# A nanobody against a helical face of a *Pseudomonas* glycosyltransferase

A lone tryptophan marked the binding site on the target, a glycosyltransferase family 2 protein from *Pseudomonas viridiflava*. It lay on a mostly helical surface, among alanines, leucines, a methionine and several acidic residues. A script made swaps in a nanobody directed at this surface, and each trial was compared with the working design, the best found up to that point. All structures and outcomes described here were predicted by a model, and none was checked by experiment.

Target sequence, possibly a single domain of the protein: RIEYLHPERPLVSIIITTHDQLAALERCVDSLLSNTSYLNYEVLIVDKASETPEAQAWFAAMGQLGTQKLRIFTLSETGSVATAQNMAAREARGDYLVMLSPHSIIH

Starting nanobody: QVQLQESGGGLVQPGGSLRLSCAASGDISSILAIGWYRQSPGKQRELVATILYSGFTLHVYSVKGRFTISRENAKNAWYLQMNSLKPEDTGVYYCHALDYSKEQSWGQGTQVTVSS

Structure prediction before any mutation:
């Protein structure tokens, strides 16, 4: 009997908020997708009104991919980290939330 | 104003390999991202892999480790190397370009059939 276990793999929502830190964000996302053995997750990225053309292009490209695993939210102005995190948490589908810095590298 | 032409599809046995090519012409300098999408019988078109102008790549989980998207700068061509093919990889594969003006371009598609 295993009735007290979660479904084998509960969904984890990983929330990243950022402003213009594209090189760090790319390394973070690549490490996350490459090195995470746990498969049942989604990544929510909140763009806090990035200003550089490179960051804006990255978010546009990633937003057009339409995958359920990587979700992009763009704010019209730079707000507090907490406000962005709370908005993403309301959109999250996961049973658990992880707040991850765009400077994090997953090993 | 980007035109895309796919090639390299065909019939292959399970476990086999194919390399799809996407040749771009027109305003190639405007390309922000190139993606490969596939449409399996009875299903919607889905992303397989993408590569951004920066060199950043993303592969969907179902193909990670088996498929590799790449670019050959000298030829303005993009490739999808498909190894360890499975019957569920069967479908029409489309090359897709997104430019910096958010305009999208699609190729006509190339059929990939994985069957004994």
């Amino acid at each position: 009997r295993i009735e007290y276990l979660h479904p084998e793999r509960p969904l984890v929502s990983i929330i990243i908020t950022t402003h213009d830190q594209l090189a760090a964000l790319e390394r973070c996302v690549d490490s996350l997708l490459s090195n995470t053995s746990y498969l049942n997750y989604e990544v929510l990225i909140v763009d806090k009104a990035s200003e550089t053309p490179e960051a804006q292009a990255w978010f546009a490209a990633m937003g057009q991919l339409g995958t359920q695993k990587l979700r992009i939210f763009t704010l019209s102005e730079t707000g507090s980290v907490a406000t962005a995190q709370n908005m993403a948490a309301r959109e999250a589908r996961g049973d658990y939330l992880v707040m991850l810095s765009p400077h994090s590298i997953i090993h | 104003q980007v035109q895309l032409q796919e090639s390299g599809g065909g019939l292959v046995q399970p476990g086999g390999s194919l390399r799809l090519s996407c040749a771009a012409s027109g305003d190639i300098s405007s390309i922000l991202a190139i993606g490969w999408y596939r449409q399996s019988p009875g299903k919607q078109r889905e992303l397989v892999a993408t590569i951004l102008y920066s060199g950043f790549t993303l592969h969907v989980y179902s193909v990670k480790g088996r498929f590799t998207i790449s670019r050959e700068n000298a030829k303005n061509a993009w490739y999808l190397q498909m190894n360890s093919l499975k019957p569920e990889d069967t479908g029409v594969y489309y090359c897709h370009a997104l430019d910096y003006s958010k305009e999208q371009s699609w190729g006509q598609g190339t059929q990939v059939t994985v069957s004994s």

Numbering ran sequentially along each chain and followed no antibody scheme. At the outset, the nanobody's second complementarity-determining region (CDR2) lay across two target helices, one bearing E26, D30 and L33, the other W58, A61 and M62. CDR1 met target A57, CDR3 met A61 and Q64, and the framework reached L39 and L65.

## CDR2 across the two helices

The first trial, F56->V, replaced a CDR2 phenylalanine that rested against target E26, D30, W58 and M62. Predicted affinity decreased sharply, and the variant could not be placed on the target with confidence. Valine was probably too short to bridge the helices as the ring had.

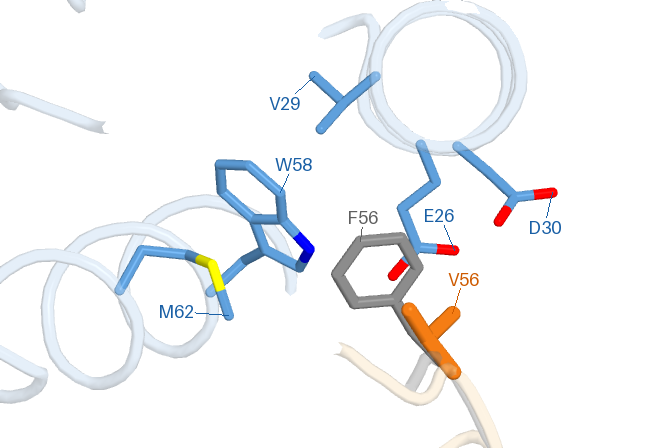
F56->V overlaid on the earlier design's pose, with the old side chain in gray, the new one in orange, and target E26, V29, D30, W58 and M62 in blue. Here and below, any dashes link polar atoms that lie close in one sampled model; the text counts only contacts that most of the models share.

T50->S removed a methyl group from a CDR2 threonine in contact with target L65. Predicted affinity was essentially unchanged. Serine only grazed L65, while nanobody L47 gained a contact with target T67, which may have offset the loss. Threonine stayed.

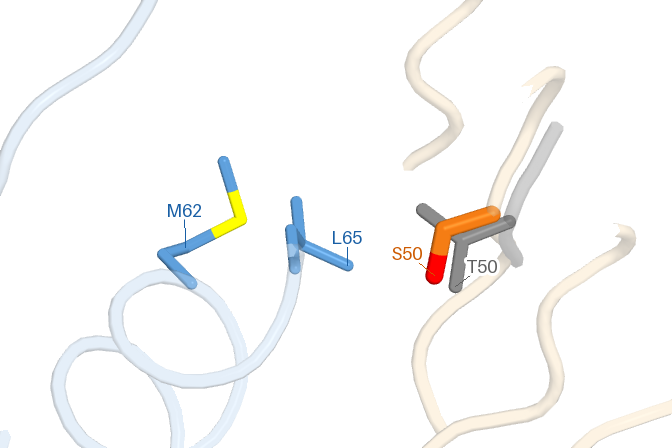
T50->S beside target M62 and L65.

Further along CDR2, S54->G deleted a side chain that only brushed target E26. The swap was expected neither to help nor to hurt, and was not kept. Glycine made no lasting contact, and nanobody Y61 picked up target S34. The serine apparently contributed little.

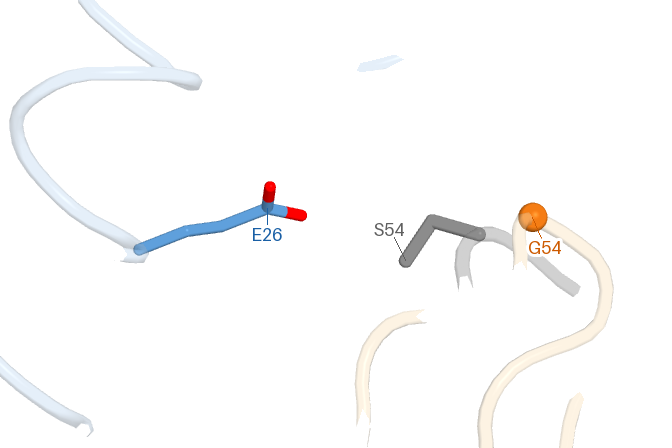
S54->G near target E26.

F56->L put an aliphatic side chain in place of the ring lying on target E26, D30, W58 and M62. Predicted affinity was far lower, with no reliable binding orientation. Because leucine is also nonpolar, the result suggested that hydrophobicity alone could not substitute for a broad, flat ring.

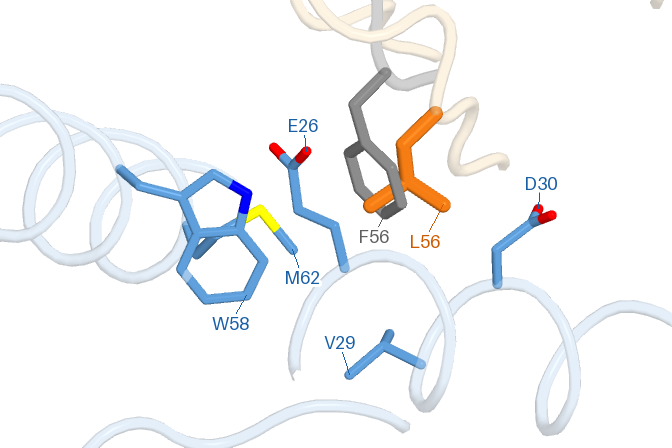
F56->L among target E26, V29, D30, W58 and M62.

F56->W offered the same target residues a larger ring. Predicted affinity held about level, and phenylalanine was retained. Tryptophan kept target E26, W58 and M62 but not D30. Nanobody Q44 gained a hydrogen bond to target Q68, and nanobody Y61 formed a backbone-to-backbone bond with target L33 and met S34. Meanwhile, nanobody L32 and L52 lost target A57 and A61, respectively. The site seemed able to accommodate another aromatic residue with some readjustment.

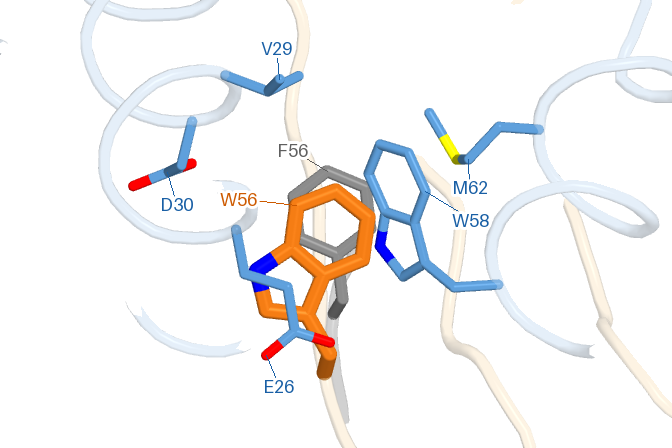
F56->W with target E26, V29, D30, W58 and M62.

## CDR3 along the alanine-rich helix

L98->F enlarged a CDR3 residue that sat against target A61 and Q64. Predicted affinity increased, and the variant became the working design. Phenylalanine preserved both contacts and also reached target A60. Alanines leave a shallow surface on a helix, and the ring may have covered it better than leucine did, although side-chain size need not have been the cause.

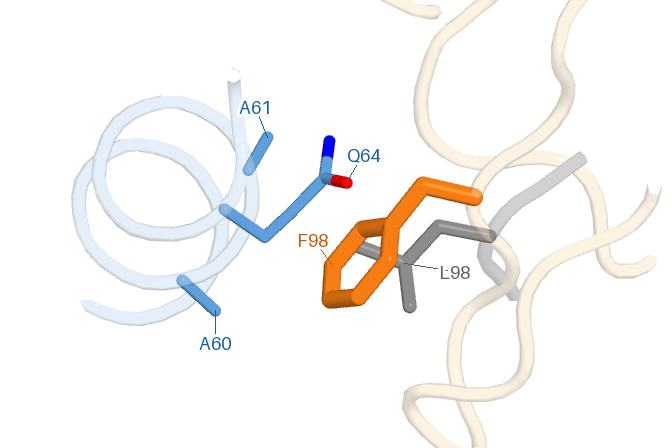
L98->F against target A60, A61 and Q64.

Y100->R changed a CDR3 tyrosine that had no consistent partner on the target. The swap was expected to help and was carried forward with F98. Arginine itself only skimmed target A57, but nanobody Y53 now lay on A57 and hydrogen-bonded to the backbone of target E54, and nanobody L52 gained contact with target M62. In the framework, Y37 lost its packing against target L65, and Y61 lost target T36 and S37. The benefit may have been indirect, through a reseating of CDR2, and a positive charge may also have suited the acidic surroundings.

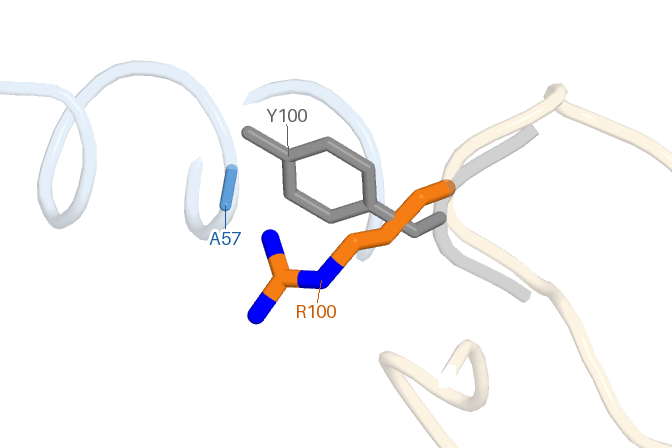
Y100->R near target A57.

## CDR2 at the acidic rim

In the working design, nanobody S54 now hydrogen-bonded to target E26, and S54->F exchanged its hydroxyl for a ring. A large decrease in predicted affinity followed. Phenylalanine contacted target L22, E54 and W58, and nanobody K64 formed a salt bridge with target D30. However, the bond to E26 disappeared, as did the hold of nanobody Y53 on target E54 and A57. Bulk beside the glutamates probably displaced the loop at a cost the new contacts could not repay.

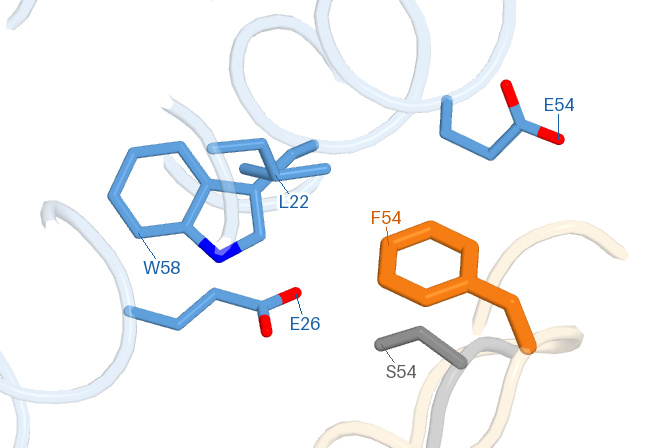
S54->F amid target L22, E26, E54 and W58.

Y53->I removed the neighboring tyrosine, which bonded to the backbone of target E54 and leaned on A57. Predicted affinity scarcely moved, and tyrosine remained. Isoleucine found no stable contact, which implied that the tyrosine's interactions were dispensable and could not alone explain the two preceding results.

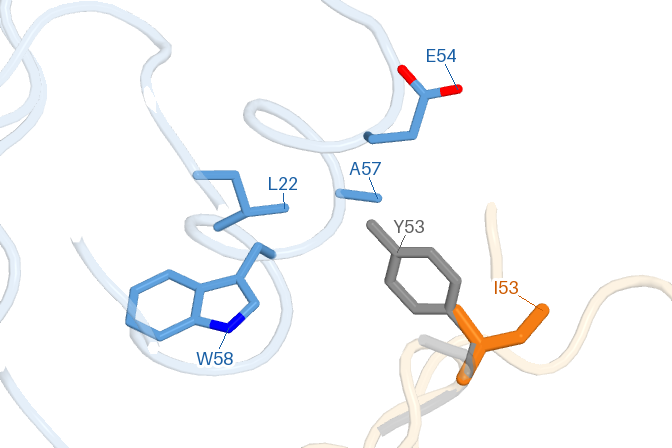
Y53->I with target L22, E54, A57 and W58.

## The CDR3 and CDR1 margins

Q104->S shortened a CDR3 glutamine that had initially hydrogen-bonded to target Q64 but by now touched it only lightly. Predicted affinity was lower. Serine made a similarly faint contact, so the contacts did not explain the decrease.

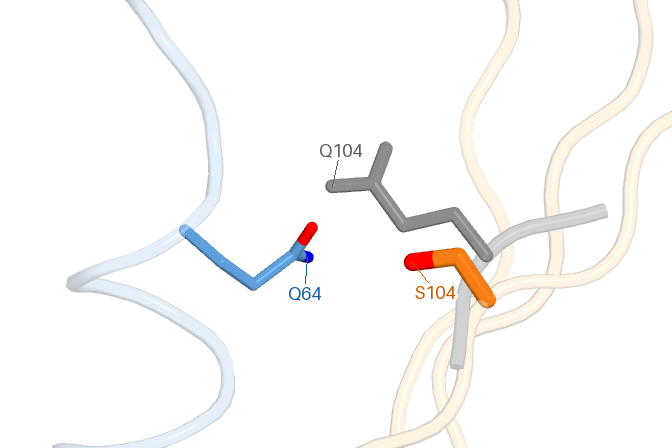
Q104->S beside target Q64.

S101->P altered a CDR3 serine with no persistent target contact. This swap was expected to hurt. Proline likewise stayed clear of the target, but it restricts the backbone and lacks an amide hydrogen, so it may have disturbed the loop's shape.

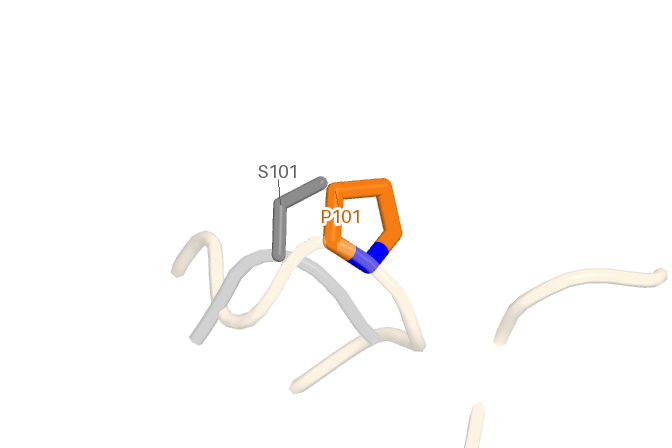
S101->P, with no target residue near enough to draw.

In CDR1, A33->V enlarged an alanine just within reach of target A61 and Q64. Predicted affinity decreased. Valine settled against A61, and nanobody L58 gained target V29, D30 and M62, but nanobody S54 lost its bond to target E26. The added bulk perhaps pushed the nanobody into a less favorable position.

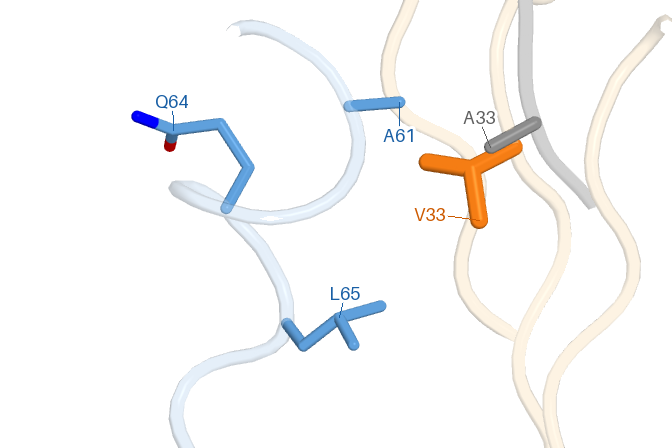
A33->V facing target A61, Q64 and L65.

## CDR2 and CDR3 on the helical face

F56->K introduced a charge where the CDR2 ring now touched target E26, V29, D30, W58 and M62. Predicted affinity was much lower, and no dependable arrangement of the complex emerged. Although lysine could in principle pair with E26 or D30, its flexible chain probably could not replace the ring against V29, W58 and M62.

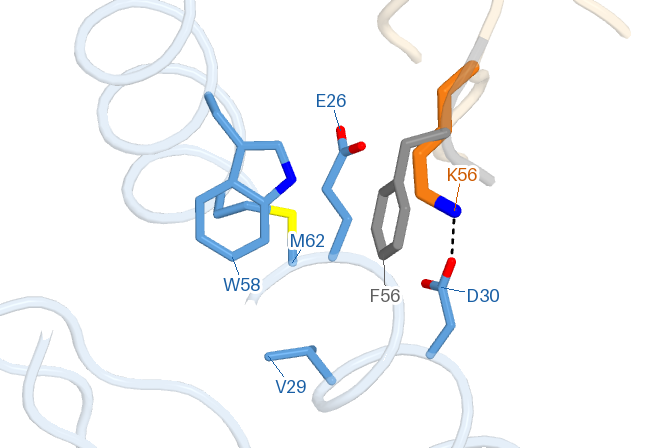
F56->K among target E26, V29, D30, W58 and M62.

F98->S took away the CDR3 ring covering target A60, A61 and Q64. Predicted affinity remained about the same, and F98 stayed. Serine touched only Q64, while nanobody L32 moved from target A57 onto A60 and A61. Nanobody L47 lost target L65, and nanobody Y53 lost its bond to target E54. L32 may have filled in for the ring, and the earlier gain over leucine evidently did not reflect a strict need for an aromatic residue.

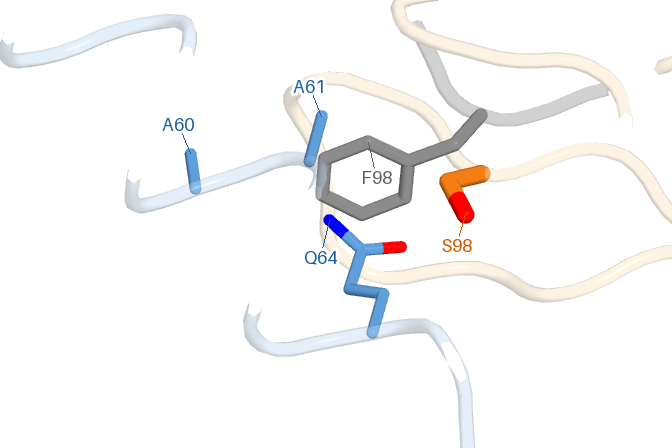
F98->S against target A60, A61 and Q64.

With F56->R, arginine replaced the ring that spanned target E26, V29, D30, W58 and M62. The swap was expected to hurt severely. The variant's placement was uncertain, so no new contacts could be assigned. As with lysine, charge complementarity appeared to be a poor substitute for aromatic packing.

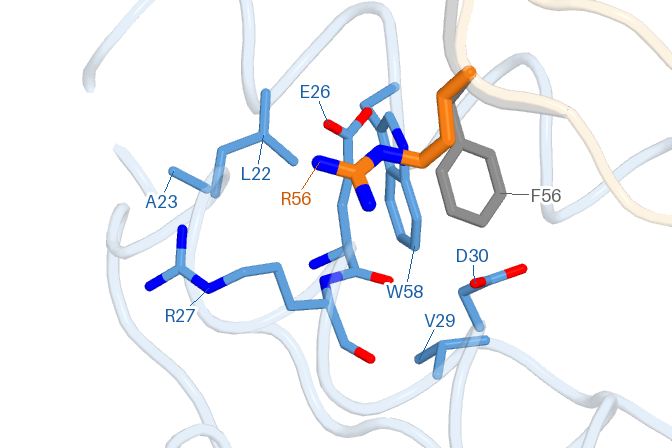
F56->R overlaid on the earlier design's pose, near target residues including E26, V29, D30 and W58.

L58->I moved the branch point of a CDR2 leucine resting on target L33. There was no appreciable change in predicted affinity, and leucine was kept. Isoleucine maintained that contact and added target M62, suggesting that this nonpolar patch accepted either shape.

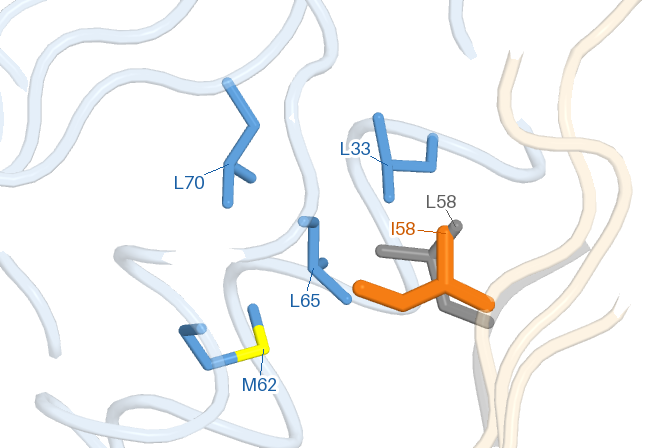
L58->I with target L33, M62, L65 and L70.

S54->G was tried again, this time on a design whose serine hydrogen-bonded to target E26. Predicted affinity was comparable, and the swap was not adopted. Glycine had no regular partner, and nanobody Y53 lost its bond to the backbone of target E54. Such peripheral hydrogen bonds may have been worth little because water could replace them.

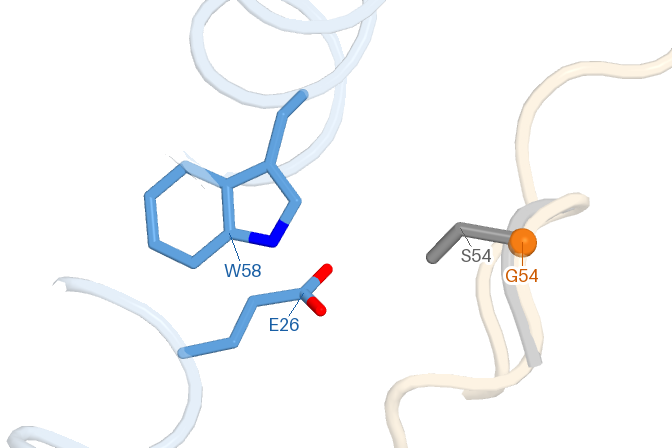
S54->G near target E26 and W58.

## The interface as a whole

The best design carried L98->F + Y100->R. Its predicted affinity was far higher than that of the starting nanobody, and its interface was modelled with moderate confidence.

Final nanobody: QVQLQESGGGLVQPGGSLRLSCAASGDISSILAIGWYRQSPGKQRELVATILYSGFTLHVYSVKGRFTISRENAKNAWYLQMNSLKPEDTGVYYCHAFDRSKEQSWGQGTQVTVSS

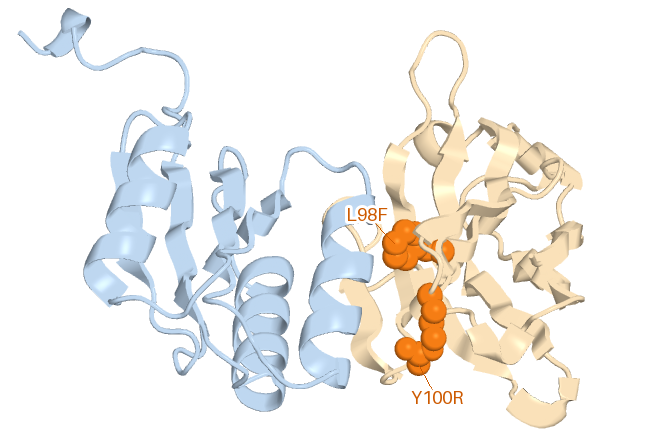
The final complex, with the target in pale blue, the nanobody in pale orange and the side chains from L98->F + Y100->R as orange spheres.

Above all, the predictions favored an aromatic residue at nanobody position 56, against target W58 and M62. Phenylalanine and tryptophan both served, whereas the aliphatic and positively charged replacements were expected to hurt greatly. Around this anchor, nanobody L47, T50, L52 and L58 covered nonpolar target surface, with serine tolerated at 50 and isoleucine at 58. In CDR3, the predictions preferred phenylalanine to leucine at 98, although serine later did about as well as phenylalanine, and arginine to tyrosine at 100, despite little direct contact.

They also favored small residues at nanobody positions 33 and 54, retaining glutamine at 104, and avoiding proline at 101. Hydrogen bonds to target E26 and E54 appeared optional, and the new contacts made by bulkier residues at 33 and 54 came with lower predicted affinity.